EsaB is a small accessory protein of the type VII secretion system of Staphylococcus aureus. The site in question combines its N-terminal tail and neighbouring strands with a helix face and nearby loops.

Target sequence: MNQHVKVTFDFTNYNYGTYDLAVPAYLPIKNLIALVLDSLDISIFDVNTQIKVMTKGQLLVENDRLIDYQIADGDILKLL

The binder is an antibody Fv, starting from: VH: QITLKESGPTLVKPTQTLTLTCTFSGFQKPDPFDETSWIRQPPGKALEWLASILNIGYPFYNPSLKSRLTVTKDTSKNQVVLTMTNMDPVDTATYYCARTDSDNEEYWGQGTLVTVSS VL: DIQMTQSPSSLSTSVGDRVTITCRASQDISNYLAWYQQKPGKAPKLLIYDASTLKSGVASRFSGSGSGTDFTFTISSLQPEDVATYFCQQYYEVGVTFGQGTKLEIK

The predicted pose of the binder on its target:
Amino acid sequence: MNQHVKVTFDFTNYNYGTYDLAVPAYLPIKNLIALVLDSLDISIFDVNTQIKVMTKGQLLVENDRLIDYQIADGDILKLL
Amino acid sequence: QITLKESGPTLVKPTQTLTLTCTFSGFQKPDPFDETSWIRQPPGKALEWLASILNIGYPFYNPSLKSRLTVTKDTSKNQVVLTMTNMDPVDTATYYCARTDSDNEEYWGQGTLVTVSS
Amino acid sequence: DIQMTQSPSSLSTSVGDRVTITCRASQDISNYLAWYQQKPGKAPKLLIYDASTLKSGVASRFSGSGSGTDFTFTISSLQPEDVATYFCQQYYEVGVTFGQGTKLEIK
């Protein structure tokens, strides 16, 4: 039906940890970050909507989607 | 072992609101992004996606039907509920619920035929 | 939305024959394409996902290929139990869409 991808979110720039999640690949990064933080009960004031794909060296911004960048299981997504 | 079952009325009059419930059984470990979808199939026609909802409670709707649809979840009962307003005879179809888990395993209910007629 | 055009609409052939069904997307969907089998009165059953990956427990006579806009589903040797309608489905967008189906019958 719809695709999920198993990734690690790295929130260490905001003094949180790393989190392994299966997430919808079709969501804009802005919406994805908000839903992931909500699912983890994490509040970040004035959150930046930029993600660096540490495993590939790519930058994703608020209207980008994981599905368009061939993000695969095991990729690490760091919130900048 | 996960199973899904659709329940609700099988006969609805034009203009009435349809409420369907998808009930999950054998559910092992829910994930916040597990996805439940409602899909319908008019007799002899293609499947049409109606709405989806993530376990976290975030819904998505078919844009052509959005004004008529509401999807919600009841976490205490392992249920997802679809409401469709202003039913018309063209809405006669088999209604399915389907679920995709965190491993992309897909489960379908048996489907329920809903007939809309006077 | 992304329209899926499937052909043929019906096919009648013999046990042991090779069956080929095609699906065309109205835009590039990469490899985000699934194939389903549906028997009368039953829910669809997933056979193939990611255009070519066979679902666990599905017979090896089923296969899929393609990417972008053009996709092909093949049954290498038709069996009596394969009488069904076959659908493609795109999942590039949350608004998934389905082909209108190919009804497969035995002569």

Nothing here is measured: all structures and effects on binding are a model's predictions. Numbering runs sequentially along each chain, with no antibody scheme. Binder residues are labelled heavy or light, and unlabelled residues belong to the target. Each mutant is built on, and compared with, the best design so far, called the reference.

## Mutant 1: heavy S102T, light V94M

Heavy S102, in CDR-H3, grazes target K6 and A22, while light V94, in CDR-L3, rests against Y26. The predicted effect of the pair is favorable for binding, and it becomes the reference.

The threonine sits against H4 and A22, and the methionine keeps Y26. Threonine's extra methyl may improve the fit against the strands, though either substitution could be responsible.

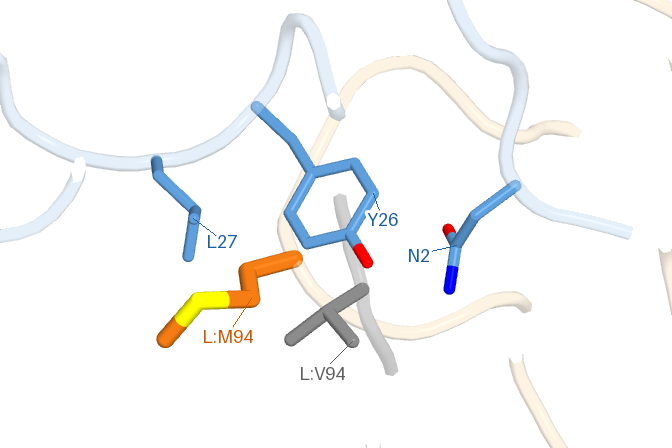
Light V94M beside target N2, Y26 and L27, with the old side chain gray, the new one orange and the target blue. The close-ups each come from a single predicted structure, whose polar contacts are dashed; the text counts only contacts that most of the models share.

## Mutant 2: light S30N, light Y92Q

Light S30, in CDR-L1, has no stable partner; light Y92 touches I67 and hydrogen-bonds to R65 and D68. Predicted affinity is essentially unaltered, so the reference stays.

The asparagine reaches Q70, and the glutamine keeps both hydrogen bonds but loses I67, apparently an even trade.

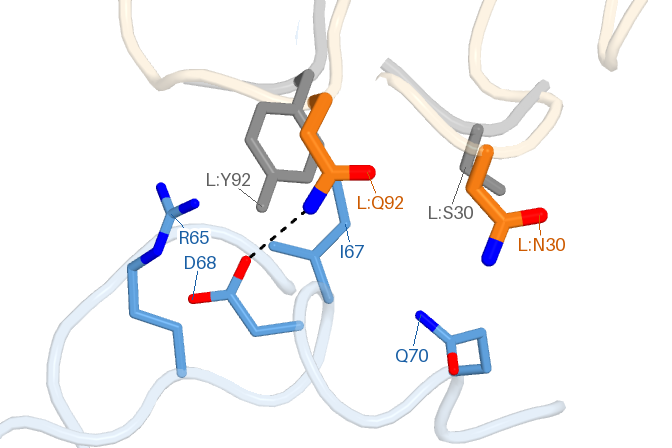
Light Y92Q and S30N with target R65, I67, D68 and Q70.

## Mutant 3: heavy D101Q, light M94Y

Heavy D101 skims H4, and light M94 lies against Y26. With these substitutions, modelled binding weakens sharply, and neither is kept.

The new residues have the same partners, but heavy D103 loses its salt bridge to K6 and heavy N104 its hydrogen bonds to H4. The aspartate may help shape CDR-H3, or the bulky tyrosine may shift the fit.

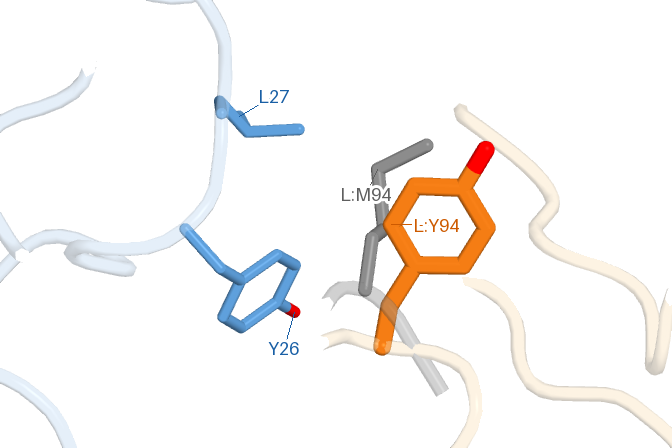
Light M94Y near target Y26 and L27.

## Mutant 4: heavy Q28E, heavy F60T

Heavy Q28, in CDR-H1, makes no lasting contact, while heavy F60, in CDR-H2, leans on Y26. The pair seems to help predicted binding and is carried forward.

Neither new residue holds the target, but heavy E35 now lies against Y26 and heavy Y58 reaches N31. Removing the ring may let these neighbours settle, although the added charge could also matter.

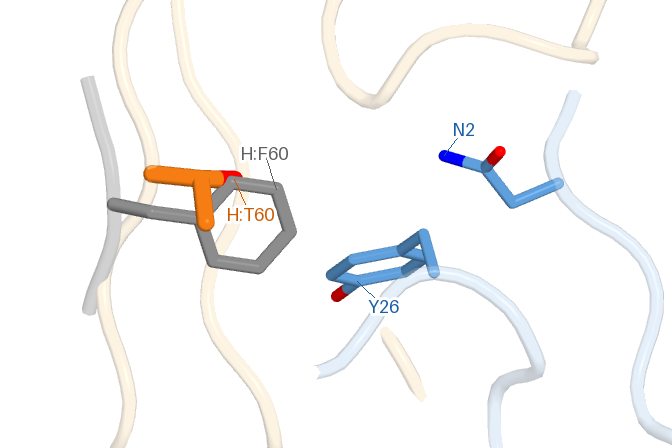
Heavy F60T near target N2 and Y26.

## Mutant 5: light E93N, light G95P

Light E93 brushes N2 and R65, and light G95 has no regular partner. With both substitutions introduced, computed affinity holds steady, and the reference stands.

The asparagine hydrogen-bonds to R65, the proline adds no contact, and light V96 loses M1. The new bond may merely replace the glutamate's attraction to arginine.

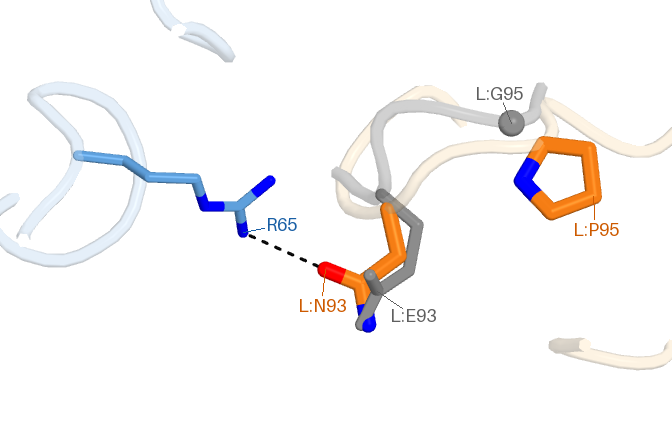
Light E93N and G95P with target R65.

## Mutant 6: heavy T100S, heavy D103E

Heavy T100 sits against H4, and heavy D103 pairs with the positive charge of K6. The prediction is a probable wash, so neither substitution is adopted.

The serine only grazes N2 and H4, while the glutamate preserves the salt bridge. A flexible lysine can presumably meet an acid of either length.

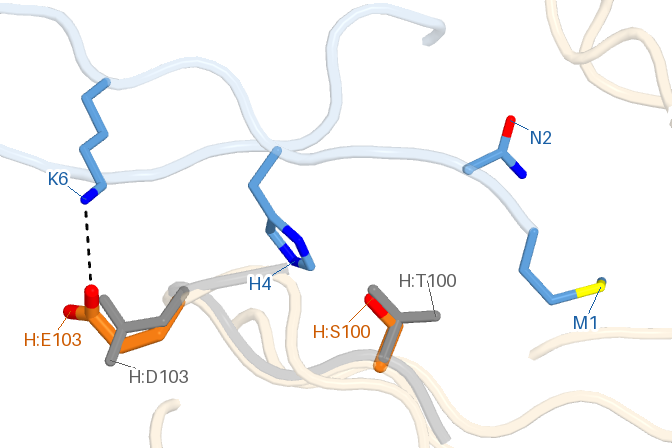
Heavy T100S and D103E with target N2, H4 and K6.

## Mutant 7: heavy E106L, light M94V

Heavy E106 contacts M1, and light M94 contacts Y26. The computed effect is slightly unfavorable for binding, and the reference is retained.

Both replacements keep those partners, while nearby contacts are gained and lost. Leucine may forfeit an attraction to the target's amino terminus, but the contacts give no clear explanation.

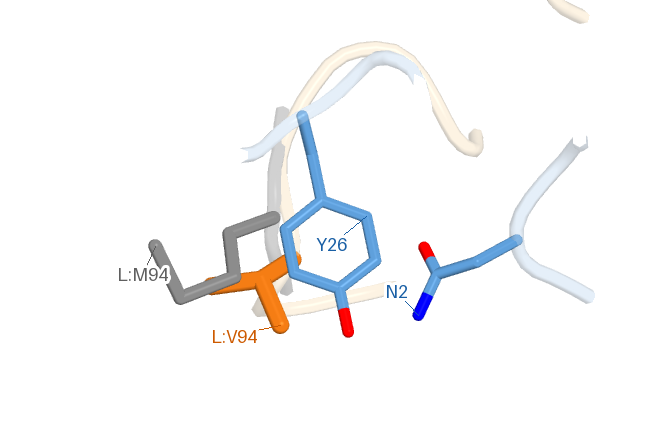
Light M94V beside target N2 and Y26.

## Mutant 8: heavy P32T, light V96W

Heavy P32 rests on the helix at S39, and light V96 touches M1. Predicted affinity is compromised, so the pair is dropped.

The threonine hardly reaches S39. The tryptophan meets N2 and Y26, and light M94 loses Y26. The large ring may crowd its neighbour, or CDR-H1 may loosen without its proline.

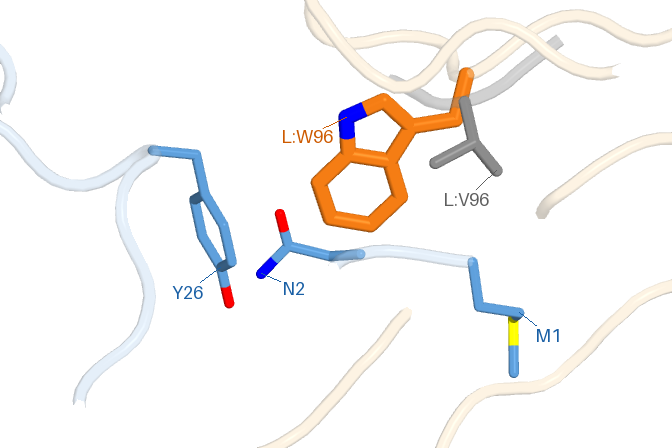
Light V96W among target M1, N2 and Y26.

## Mutant 9: heavy I56G, heavy Y58F

Heavy I56 covers L35, D38 and S39 on the helix. Heavy Y58 touches L27, N31 and L35, hydrogen-bonding to N31. With these substitutions, predicted binding holds steady, and the reference is unchanged.

Glycine gives up most of the helix contact, and phenylalanine lies against Y26, L27 and N31. The K6 salt bridge also goes. New nonpolar contacts, such as heavy F33 with target L32, may compensate.

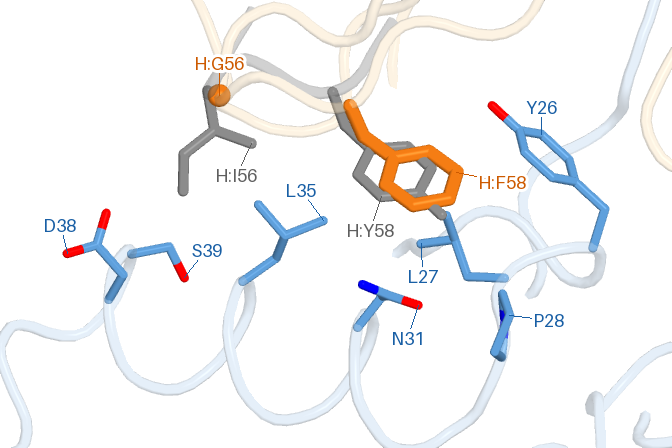
Heavy Y58F and I56G with target Y26, L27, N31, L35, D38 and S39.

## Mutant 10: light S30N, light Y92Q

This pair returns on a reference that now includes heavy E28 and heavy T60. Light S30 skims Q70, and light Y92 touches I67 and hydrogen-bonds to D68. The substitutions seem to help modelled binding slightly, giving a new reference.

The asparagine settles against Q70, while the glutamine keeps the D68 bond and adds one from its backbone to R65. Polar residues plausibly suit this charged edge, but the tie in mutant 2 suggests a marginal benefit.

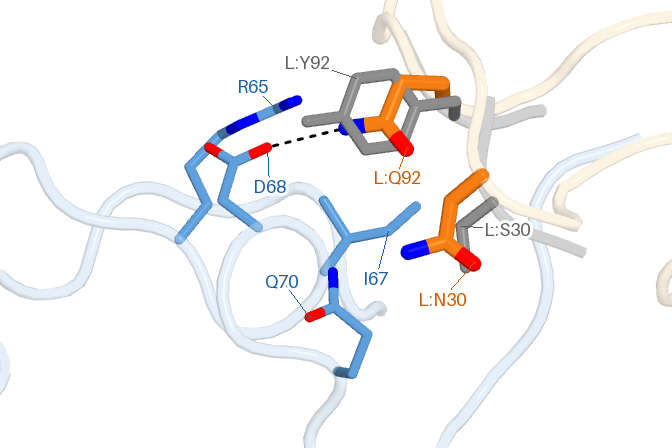
Light Y92Q and S30N facing target R65, I67, D68 and Q70.

## Mutant 11: light K55Q, light V96P

Light K55, in CDR-L2, has no consistent contact, and light V96 now just brushes N2. With the pair introduced, expected affinity stays level, and neither is kept.

The glutamine remains unengaged and the proline grazes M1. Probably neither position had much to lose.

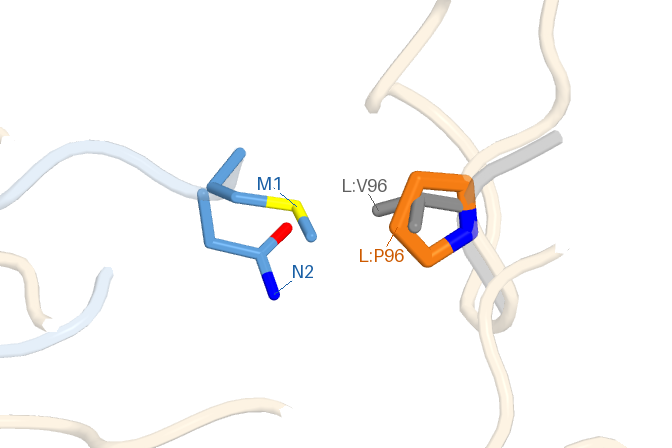
Light V96P near target M1 and N2.

## Mutant 12: heavy F33N, heavy T102F

Heavy F33 nestles among V23, P24, L35, V36 and S39, its backbone hydrogen-bonded to H4. Heavy T102 touches H4 and A22. The prediction is a probable impairment, and a large one, so the reference stays.

The model cannot place this binder reliably, leaving no new contacts to read. Asparagine likely suits the hydrophobic patch poorly, and phenylalanine may be too big for the threonine's spot.

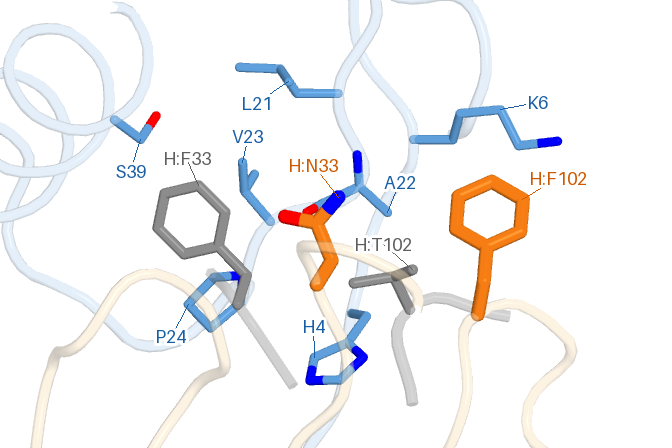
Heavy F33N and T102F with target H4, A22, V23, P24 and S39.

## Mutant 13: heavy F33H, light Q89I

Heavy F33 occupies that same patch, and light Q89 hydrogen-bonds to the backbone of M1. The predicted effect is strongly unfavorable for binding, and the mutant is set aside.

Histidine keeps H4 and L35 and hydrogen-bonds to S39 and the A22 backbone, but loses V23, P24 and V36. Isoleucine cannot make the M1 bond. The new polar contacts apparently do not repay these combined losses.

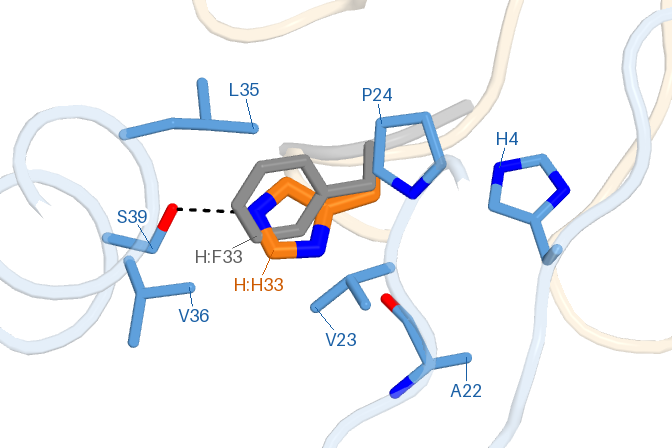
Heavy F33H among target H4, A22, V23, P24, L35, V36 and S39.

## Mutant 14: heavy E105K, light M94V

Heavy E105 has no settled partner, and light M94 rests on Y26. Computed affinity is about unaltered, leaving the reference in place.

The lysine finds no partner either, and valine keeps Y26. This hints that methionine is dispensable and that the threonine mattered more in mutant 1, though no mutant isolates it.

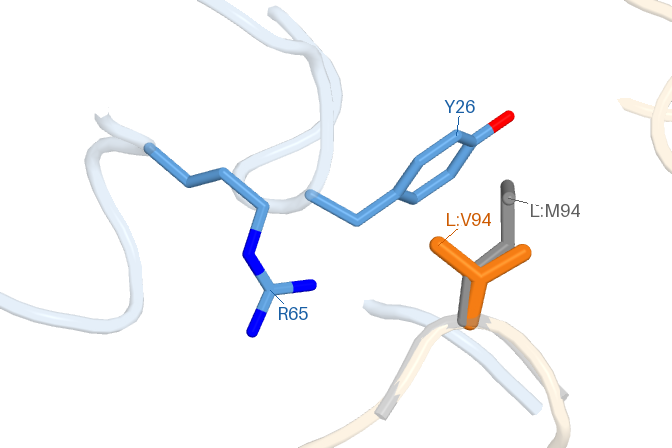
Light M94V with target Y26 and R65.

## Mutant 15: heavy T60L, heavy T102N

Heavy T60 lightly brushes Y26, while heavy T102 spans H4 and A22. With these substitutions, predicted binding weakens, and both are discarded.

The asparagine keeps only A22. Leucine contacts Y26, while heavy E35 stops lying against that ring and heavy Y58 loses L27 and N31. This partly reverses mutant 4, suggesting that bulk at heavy 60 disturbs its neighbours, though the lost H4 contact may also count.

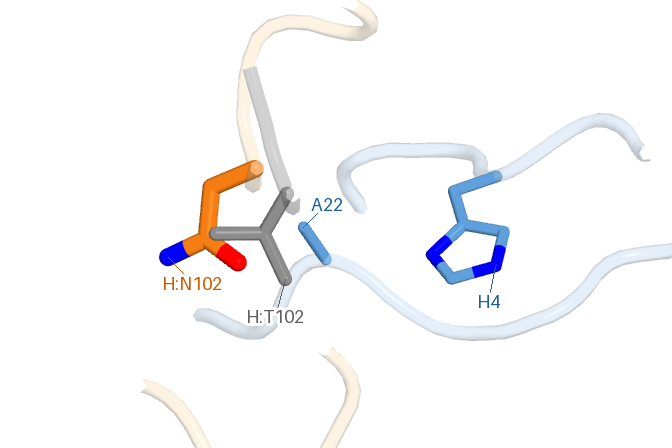
Heavy T102N beside target H4 and A22.

## Mutant 16: heavy E28S, light V96P

Heavy E28 does not engage the target, and light V96 skims N2. The pair seems binding-neutral in the model, so the reference holds.

Serine is likewise unengaged, and proline also skims N2. The charge at heavy 28 therefore looks unimportant, pointing tentatively to heavy F60T in mutant 4.

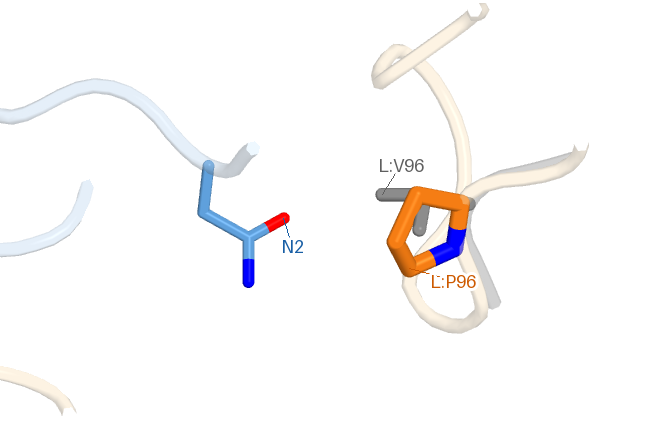
Light V96P next to target N2.

## Mutant 17: heavy Y58E, heavy E106P

Heavy Y58 lies across L27, N31 and L35, and heavy E106 meets M1. With both substitutions introduced, predicted affinity falls steeply, and neither is retained.

Both positions lose steady contact, and heavy T100 and heavy D101 let go of H4. Glutamate is probably a poor match for the leucines, and proline may distort CDR-H3.

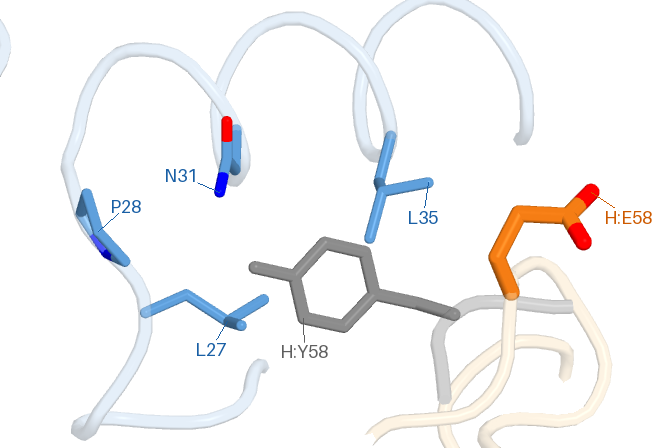
Heavy Y58E with target L27, P28, N31 and L35.

## What EsaB wants from a binder

The best design is mutant 10, predicted to bind far better than the start. It carries heavy Q28E, F60T and S102T, and light S30N, Y92Q and V94M.

Final sequence: VH: QITLKESGPTLVKPTQTLTLTCTFSGFEKPDPFDETSWIRQPPGKALEWLASILNIGYPTYNPSLKSRLTVTKDTSKNQVVLTMTNMDPVDTATYYCARTDTDNEEYWGQGTLVTVSS VL: DIQMTQSPSSLSTSVGDRVTITCRASQDINNYLAWYQQKPGKAPKLLIYDASTLKSGVASRFSGSGSGTDFTFTISSLQPEDVATYFCQQYQEMGVTFGQGTKLEIK

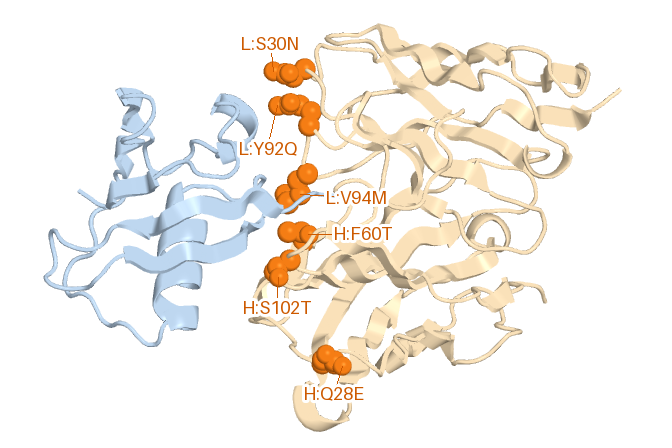
The whole final complex, with EsaB pale blue, the binder pale orange and side chains that differ from the start as orange spheres.

The predictions favor a hydrophobic centre, with phenylalanine at heavy 33 against V23, P24, L35 and V36, and an aromatic ring at heavy 58 beside L27. They also favor a CDR-H3 that holds H4 through the backbone of heavy D101, a compact threonine at heavy 102 and the amide of heavy N104. Either acid at heavy 103 can pair with K6, although one mutant loses that bridge at no net cost.

Around this centre, the preferred design meets M1 with light Q89 and heavy E106, and Y26 with heavy E35 and a medium-sized nonpolar residue at light 94. A small residue appears to suit heavy 60, and amides at light 30 and light 92 offer at most a slight gain.

The changes to avoid, each seen only alongside another, are polar replacements at heavy 33, an acid at heavy 58, glutamine at heavy 101, phenylalanine or asparagine at heavy 102, proline at heavy 106, and large rings at light 94 or light 96.